The starting design is a 122-residue nanobody (VHH), modelled against a winged helix-turn-helix domain-containing protein from Syntrophoarchaeum.

Target sequence: MEERIGITAGKVWHLLSERGELALTNIVKEIDEPPSMVYMAIGWLAREGKLEFMASRRGRGQRVVLKGW

Starting nanobody: QVQLQESGGGLVQPGGSLRLSCSASGSSISGYVMGWYRQALGKQRELVANITAGGGTRYIDSVKGRFTISRDNAKNMVYLQMNSLKPEDTAVYFCNAETVSEGKFLRFYDYWGQGTQVTVSS

Co-folded model of the target and the binder:
Amino acid sequence: MEERIGITAGKVWHLLSERGELALTNIVKEIDEPPSMVYMAIGWLAREGKLEFMASRRGRGQRVVLKGW
Amino acid sequence: QVQLQESGGGLVQPGGSLRLSCSASGSSISGYVMGWYRQALGKQRELVANITAGGGTRYIDSVKGRFTISRDNAKNMVYLQMNSLKPEDTAVYFCNAETVSEGKFLRFYDYWGQGTQVTVSS
Repeated sequence: MEERIGITAGKVWHLLSERGELALTNIVKEIDEPPSMVYMAIGWLAREGKLEFMASRRGRGQRVVLKGW
Repeated sequence: QVQLQESGGGLVQPGGSLRLSCSASGSSISGYVMGWYRQALGKQRELVANITAGGGTRYIDSVKGRFTISRDNAKNMVYLQMNSLKPEDTAVYFCNAETVSEGKFLRFYDYWGQGTQVTVSS
């Protein structure tokens, strides 16, 4: 479980590092892992202080960017 | 594993130009997000620009159009071309390399150089 979450968190970090800010739903769609795994991975990155969360400007939900970007 | 050494800082008049270099050793930078940060006296370190492994670039608003980040993975080098320099650009400039593991275990890699002083004096 932790190993799979860690692998998924790495995938999320690299996606954001290349794409910049993304909607949460787009992260889940683009990562080839179950949605529950992607959300847990996002939670892990957030606990590590690696993410900033923002309200969507035109849509619902949150957008995410790497902290300090 | 990655050692970073900045060079190219110095004293320059407003409107002048400098080119900062960051030489990396120990490992290839090709998988890293490379960045330039700066810290002015009495202030927090701030991002100036970064360049992704895929070549995408990002700049803070105050330097857009004046600064250009680039990388040469074959030479293991990162550069910051700084044009139209202003007194407010005065700071110590740090090179940064950042990535996470690509394997079974999540590890964050975050390497910093010692910094190079840039002084823009009127």

Numbering runs sequentially along each chain, not by an antibody scheme. Every structure here is a prediction, and every effect on binding is a computed judgement of that predicted interface rather than a measurement.

The binder's CDR3 lies across the target's helices: E98 rests on target W13, V100 on target W13 and H14, K104 on target E3, L106 on target A9 and W44, and F108 on target L45, E48 and the loop residue K50. In CDR1, V33 reaches target W13 and W69. In CDR2, N50 and R58 lean on target W69, while T52 and the G54 backbone hydrogen-bond to target E18. This design is the first incumbent, the running best on which each candidate is built and against which it is judged.

The first candidate combines G54P, R58K, T99Y and L106S, and computed binding goes down sharply. No reliable pose emerges, so any explanation rests on the old contacts. Serine probably cannot replace leucine's nonpolar surface against target A9 and W44, and proline may distort the backbone that bonds to target E18.

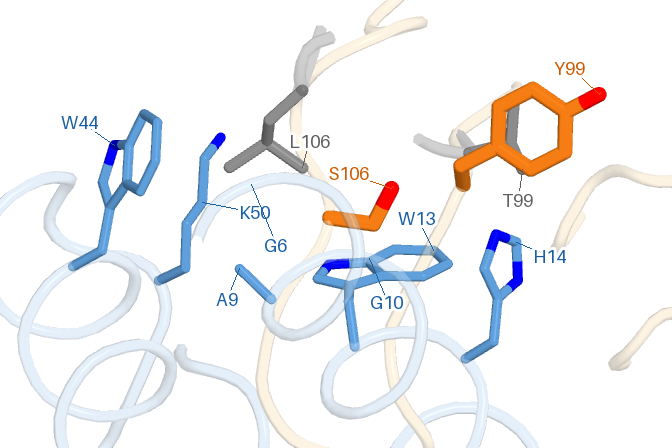
L106S and T99Y laid onto the incumbent's pose near target A9, W13, H14 and W44, with old side chains gray, new ones orange and target residues blue. Dashes in these pictures mark polar contacts in a single prediction; only those that persist from model to model count as bonds in the text.

R58N with V100M ranks worse. Its placement is uncertain, but asparagine may be too short to cover target W69 as arginine does, and methionine may be too long for valine's spot against target W13 and H14.

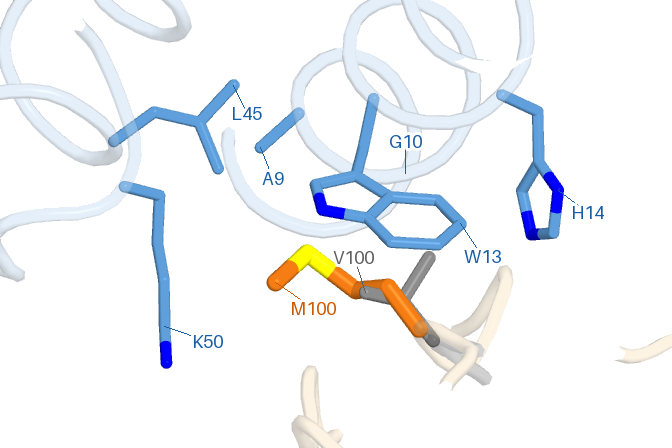
V100M beside target G10, W13 and H14.

Pairing V100P with L106G is strongly disfavored by the calculation, and the complex cannot be placed with confidence. Proline has no amide hydrogen and restricts the chain, which could disrupt the backbone hydrogen bond to target H14. Glycine leaves no side chain to meet target A9 and W44.

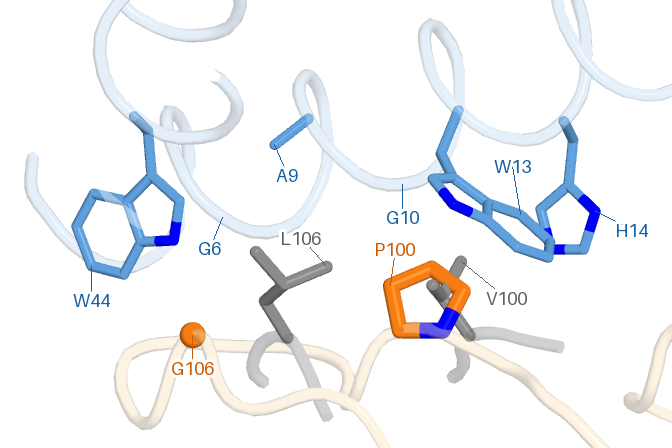
V100P and L106G near target A9, W13, H14 and W44.

With N50F, A53S, G56H and R107T, computed binding goes up, and all four pass into the new incumbent. Where asparagine meets only target W69, the F50 ring spreads across target K67, G68 and W69. S53 hydrogen-bonds to target S17 through both backbone and side chain. H56, at a previously unengaged position, lies against target R19 and G20 and bonds to the R19 backbone. T107 makes no lasting contact.

Nearby, binder T52 trades target E18 for the backbone of target S17, and framework L47 settles onto target G68 and W69 as V33 leaves that tryptophan. The gain plausibly comes from this reseating of CDR2, though no single mutation can be credited.

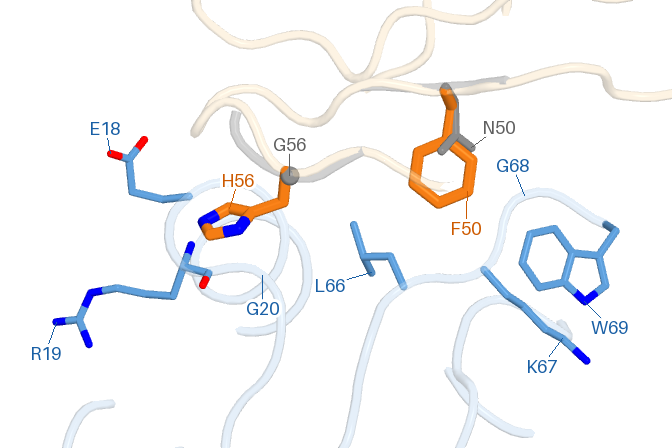
N50F and G56H, with the old binder laid onto the new pose, near target R19, G20, K67, G68 and W69.

A candidate carrying G54Y, H56W, T99F and K104Y ranks far worse and yields no dependable pose. In the incumbent, G54 pairs backbone to backbone with target S17, and H56 bonds to the backbone of target R19. Large rings may crowd this close approach, though the CDR3 mutations, near target H14 and E3, could also contribute.

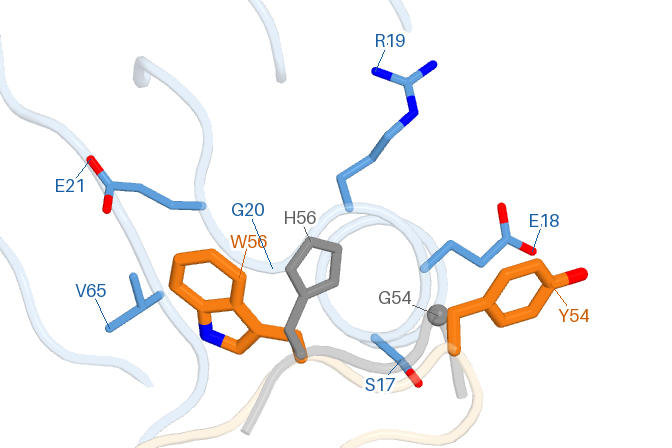
H56W and G54Y beside target S17, E18, R19 and G20.

R58I, E98D, G103V and L106F together send computed binding steeply down, leaving the new contacts unresolved. The incumbent's R58 forms a salt bridge with target E52 and bonds to the backbone of target L66, neither of which an isoleucine side chain can do. Shortening E98 may also strain its salt bridge with target K50.

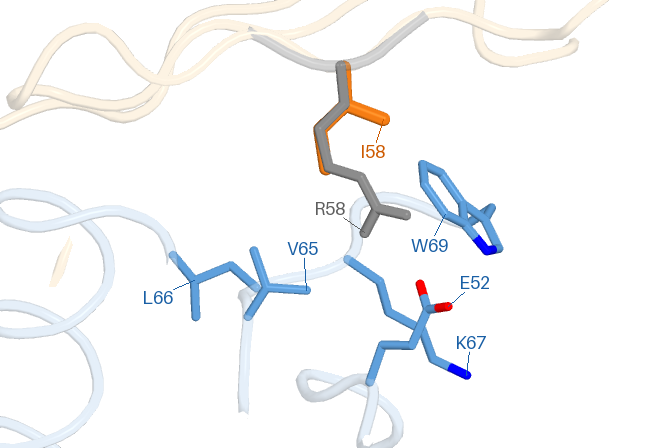
R58I laid onto the incumbent's pose among target E52, V65, L66 and W69.

The calculation heavily disfavors G54A with V100N. With no trustworthy pose, the causes can only be inferred. Even a methyl group may disturb the glycine's backbone pairing with target S17, and asparagine brings a polar amide to where valine lies against the rings of target W13 and H14.

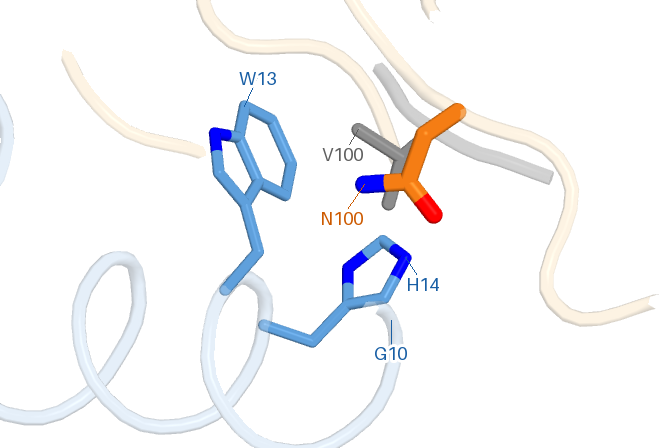
V100N near target G10, W13 and H14.

T99M plus E102S leaves computed binding about level, and neither is kept. Methionine settles against target W13 and H14, which threonine only grazes. Serine, however, gives up glutamate's contact with target G10 and H14 and merely brushes target I7, while binder E98 slips off target W13. Gains and losses may cancel.

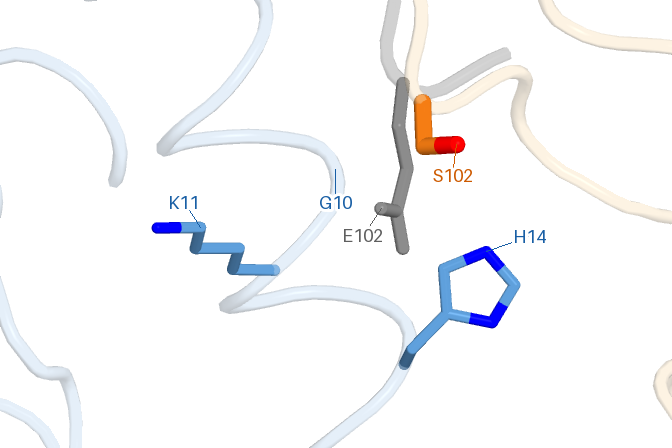
E102S near target G10, K11 and H14.

G31V, F50M, S53F and G54L give a candidate that ranks worse. M50 retains target W69 but loses target K67 and G68, F53 exchanges the hydrogen bonds to target S17 for contact with target H14, and V31 finds no stable partner. Binder T52 and L54 bond to target E18, much as in the starting design, which suggests that the arrangement around target S17 is the preferred one.

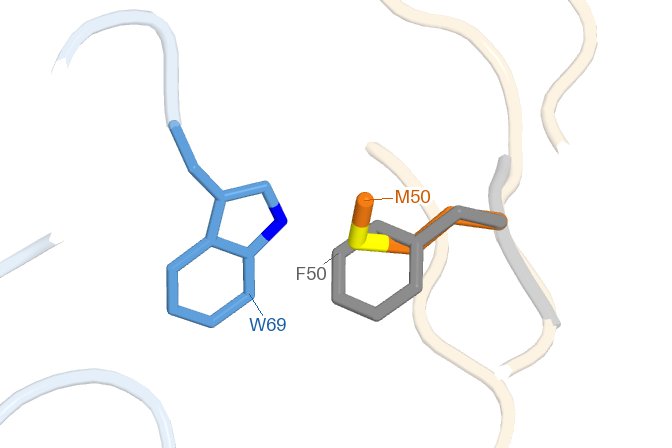
F50M beside target W69, with the old binder laid onto the new pose.

T99N with G103S ranks better and becomes the incumbent. Both positions go from glancing contact to hydrogen bonding: N99 with target H14, and S103 backbone to backbone with target I7. Binder E102 also gains a bond to target H14 and contact with target K11, although R58 loses touch with target V65. Since the S103 bond uses the main chain, serine may act by shaping the loop.

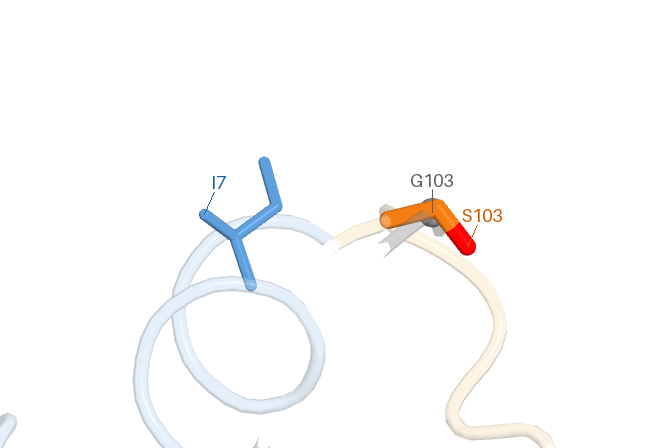
G103S beside target I7.

For F50I and F108K, computed binding falls a long way. I50 still reaches target G68 and W69, so suspicion falls mainly on the lysine. It gains a salt bridge with target E48, but loses phenylalanine's contact with target L45 and puts a positive charge beside target K50. Binder V100 also stops resting on target H14. Repulsion and lost nonpolar surface probably outweigh the new ion pair.

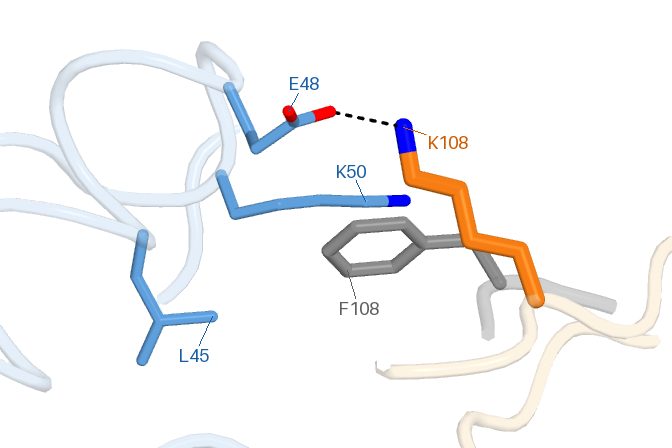
F108K among target L45, E48 and K50.

G55S with V100A is favored by the calculation, and both mutations carry forward. S55, like the glycine before it, has no lasting target contact. A100 keeps target W13 and the backbone hydrogen bond to target H14, though it no longer presses against that histidine. Elsewhere, F50 picks up target L66 and K67, R58 regains target V65, and F108 leaves target L45. A smaller side chain may let the nanobody seat more closely, but an effect of S55 on CDR2 shape is also possible.

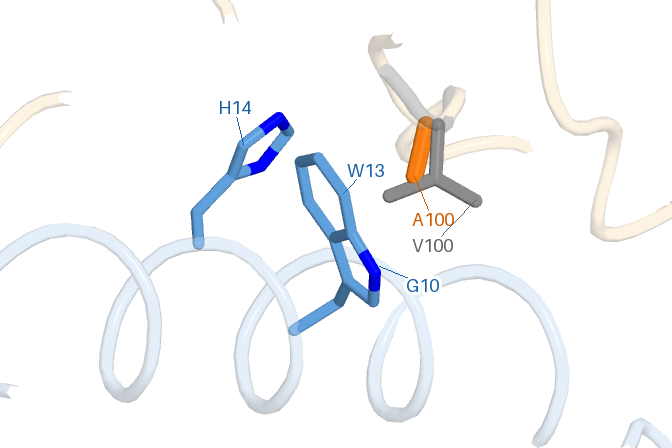
V100A near target G10, W13 and H14.

The S103F and L106F candidate ranks far worse. F103 loses the backbone pairing with target I7 and finds nothing in its place. F106 touches more than leucine does, adding target G6, G10 and L45 to A9 and W44. More contact need not mean a better fit, and the ring may be wedging CDR3 out of position.

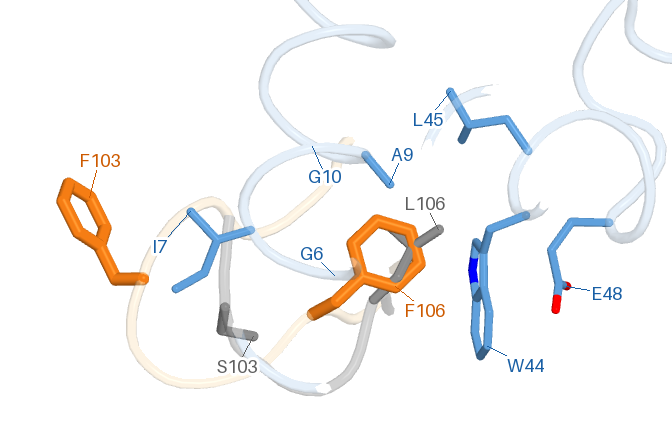
L106F and S103F near target G6, I7, A9, G10, W44 and L45.

Computed binding goes down with V33L and L106V. Each keeps its old partners, with L33 adding target L66 and V106 adding target G6, while binder F50 loses target L66. The contacts do not clearly explain the drop, though L33 may compete with F50 for space.

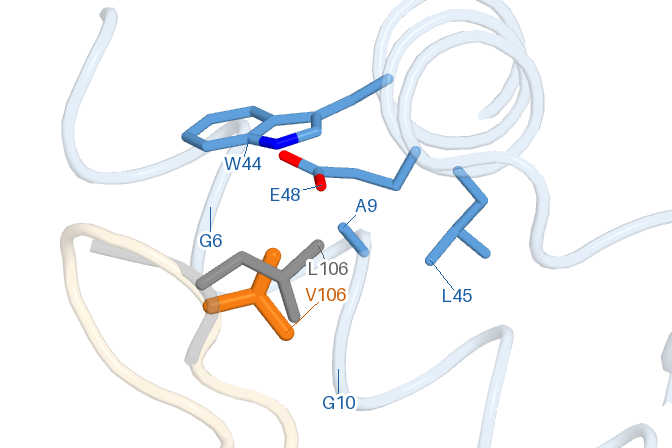
L106V near target G6, A9 and W44.

E102Q together with L106I is strongly disfavored. Q102 stays against target G10, K11 and H14, but loses the hydrogen bond to the histidine and the negative charge beside the lysine. I106 adds target G6 and G10 to leucine's contacts. The lost polar interactions may be responsible, or isoleucine, which like valine branches next to the backbone, may fit poorly here.

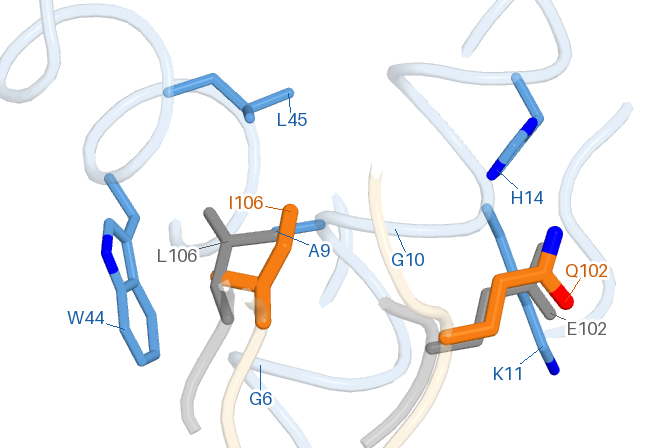
L106I and E102Q near target A9, G10, K11, H14 and W44.

With S53D and S103K, the candidate ranks worse. Both backbone hydrogen bonds survive, to target S17 and I7 respectively, but D53 loses the side-chain bond to target S17. Aspartate cannot donate a hydrogen bond as serine's hydroxyl can, which may account for the drop. The contacts reveal no cost for the lysine.

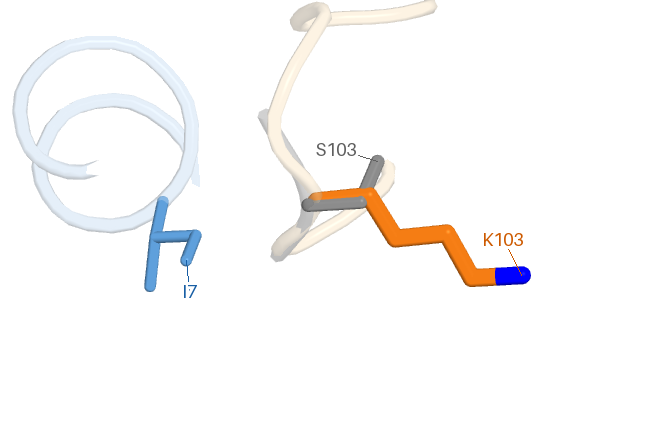
S103K beside target I7.

T52S and R58S bring a large fall in computed binding. S52 keeps threonine's bond to the backbone of target S17. S58 reaches only target W69, bonding to its backbone, and gives up the salt bridge to target E52 along with target V65 and L66. Binder L47 and F50 also lose part of their hold on that end of the target. Losing arginine's reach and charge is the likelier cause.

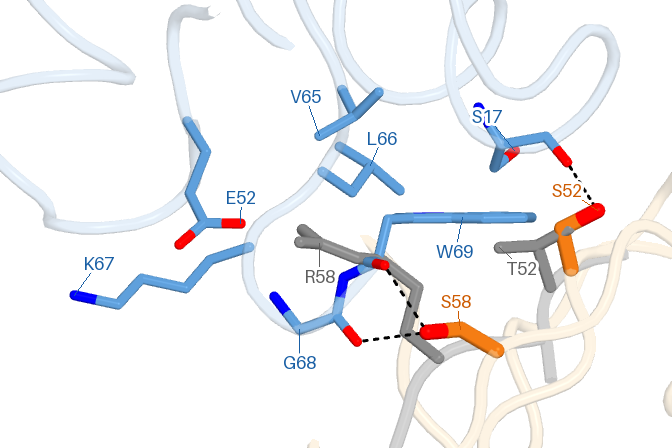
R58S and T52S near target S17, E52, V65, L66 and W69.

T52H combined with E98F ranks far worse. H52 keeps its bond to the backbone of target S17 and adds target L66 and W69, but its bulk may displace its neighbors: L47 loses target G68, F50 loses target K67, and S53 loses its backbone bond to target S17. F98 lies against target W13 and K50 but cannot form glutamate's salt bridge.

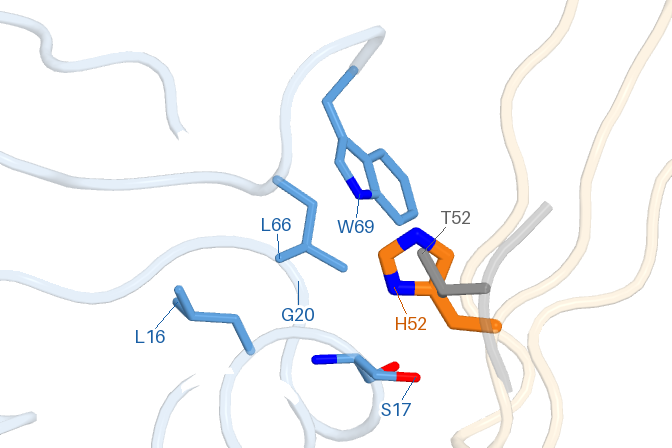
T52H near target S17, L66 and W69.

The best design overall is the incumbent carrying N50F, A53S, G55S, G56H, T99N, V100A, G103S and R107T. It ranks far better than the start, and its interface is predicted with confidence.

Final nanobody: QVQLQESGGGLVQPGGSLRLSCSASGSSISGYVMGWYRQALGKQRELVAFITSGSHTRYIDSVKGRFTISRDNAKNMVYLQMNSLKPEDTAVYFCNAENASESKFLTFYDYWGQGTQVTVSS

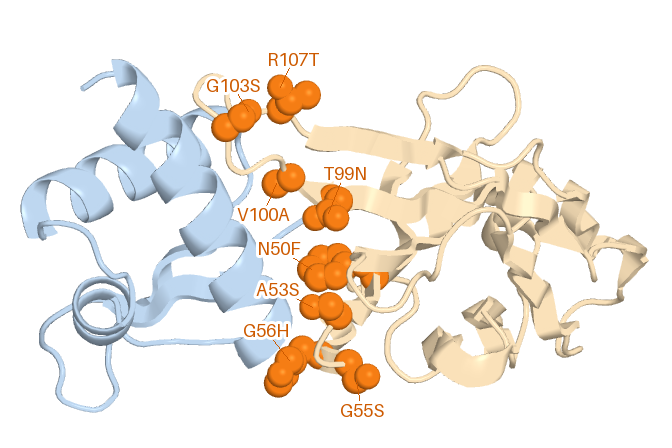
The whole final complex, with the target pale blue, the binder pale orange and side chains that differ from the start as orange spheres.

The predictions favor a binder that holds the target's helices with CDR3 and its C-terminal stretch with CDR2. Because mutations always come in groups, each single-position preference is an inference. In CDR2, the favored pattern is an aromatic F50, assisted by framework L47, over target L66 to W69, and a long, positive R58 reaching target E52. Small residues, T52, S53 and G54, hydrogen-bond around target S17, and H56 bonds to the backbone of target R19.

In CDR3, the predictions favor an acidic E98 opposite target K50, and polar N99 and E102 bonding to target H14 on either side of a small A100. They also favor S103 pairing with the backbone of target I7, leucine at 106 against target A9 and W44, and an uncharged ring at 108 against target W13, E48 and K50.

The calculation disfavors every candidate that replaces binder G54, R58 or L106, even conservatively. It also disfavors those that put rings at binder 52 or 53, a longer or polar side chain or proline at 100, or a positive charge beside target K50. On this target, added bulk tends to rank worse when it comes at the cost of an existing hydrogen bond or salt bridge.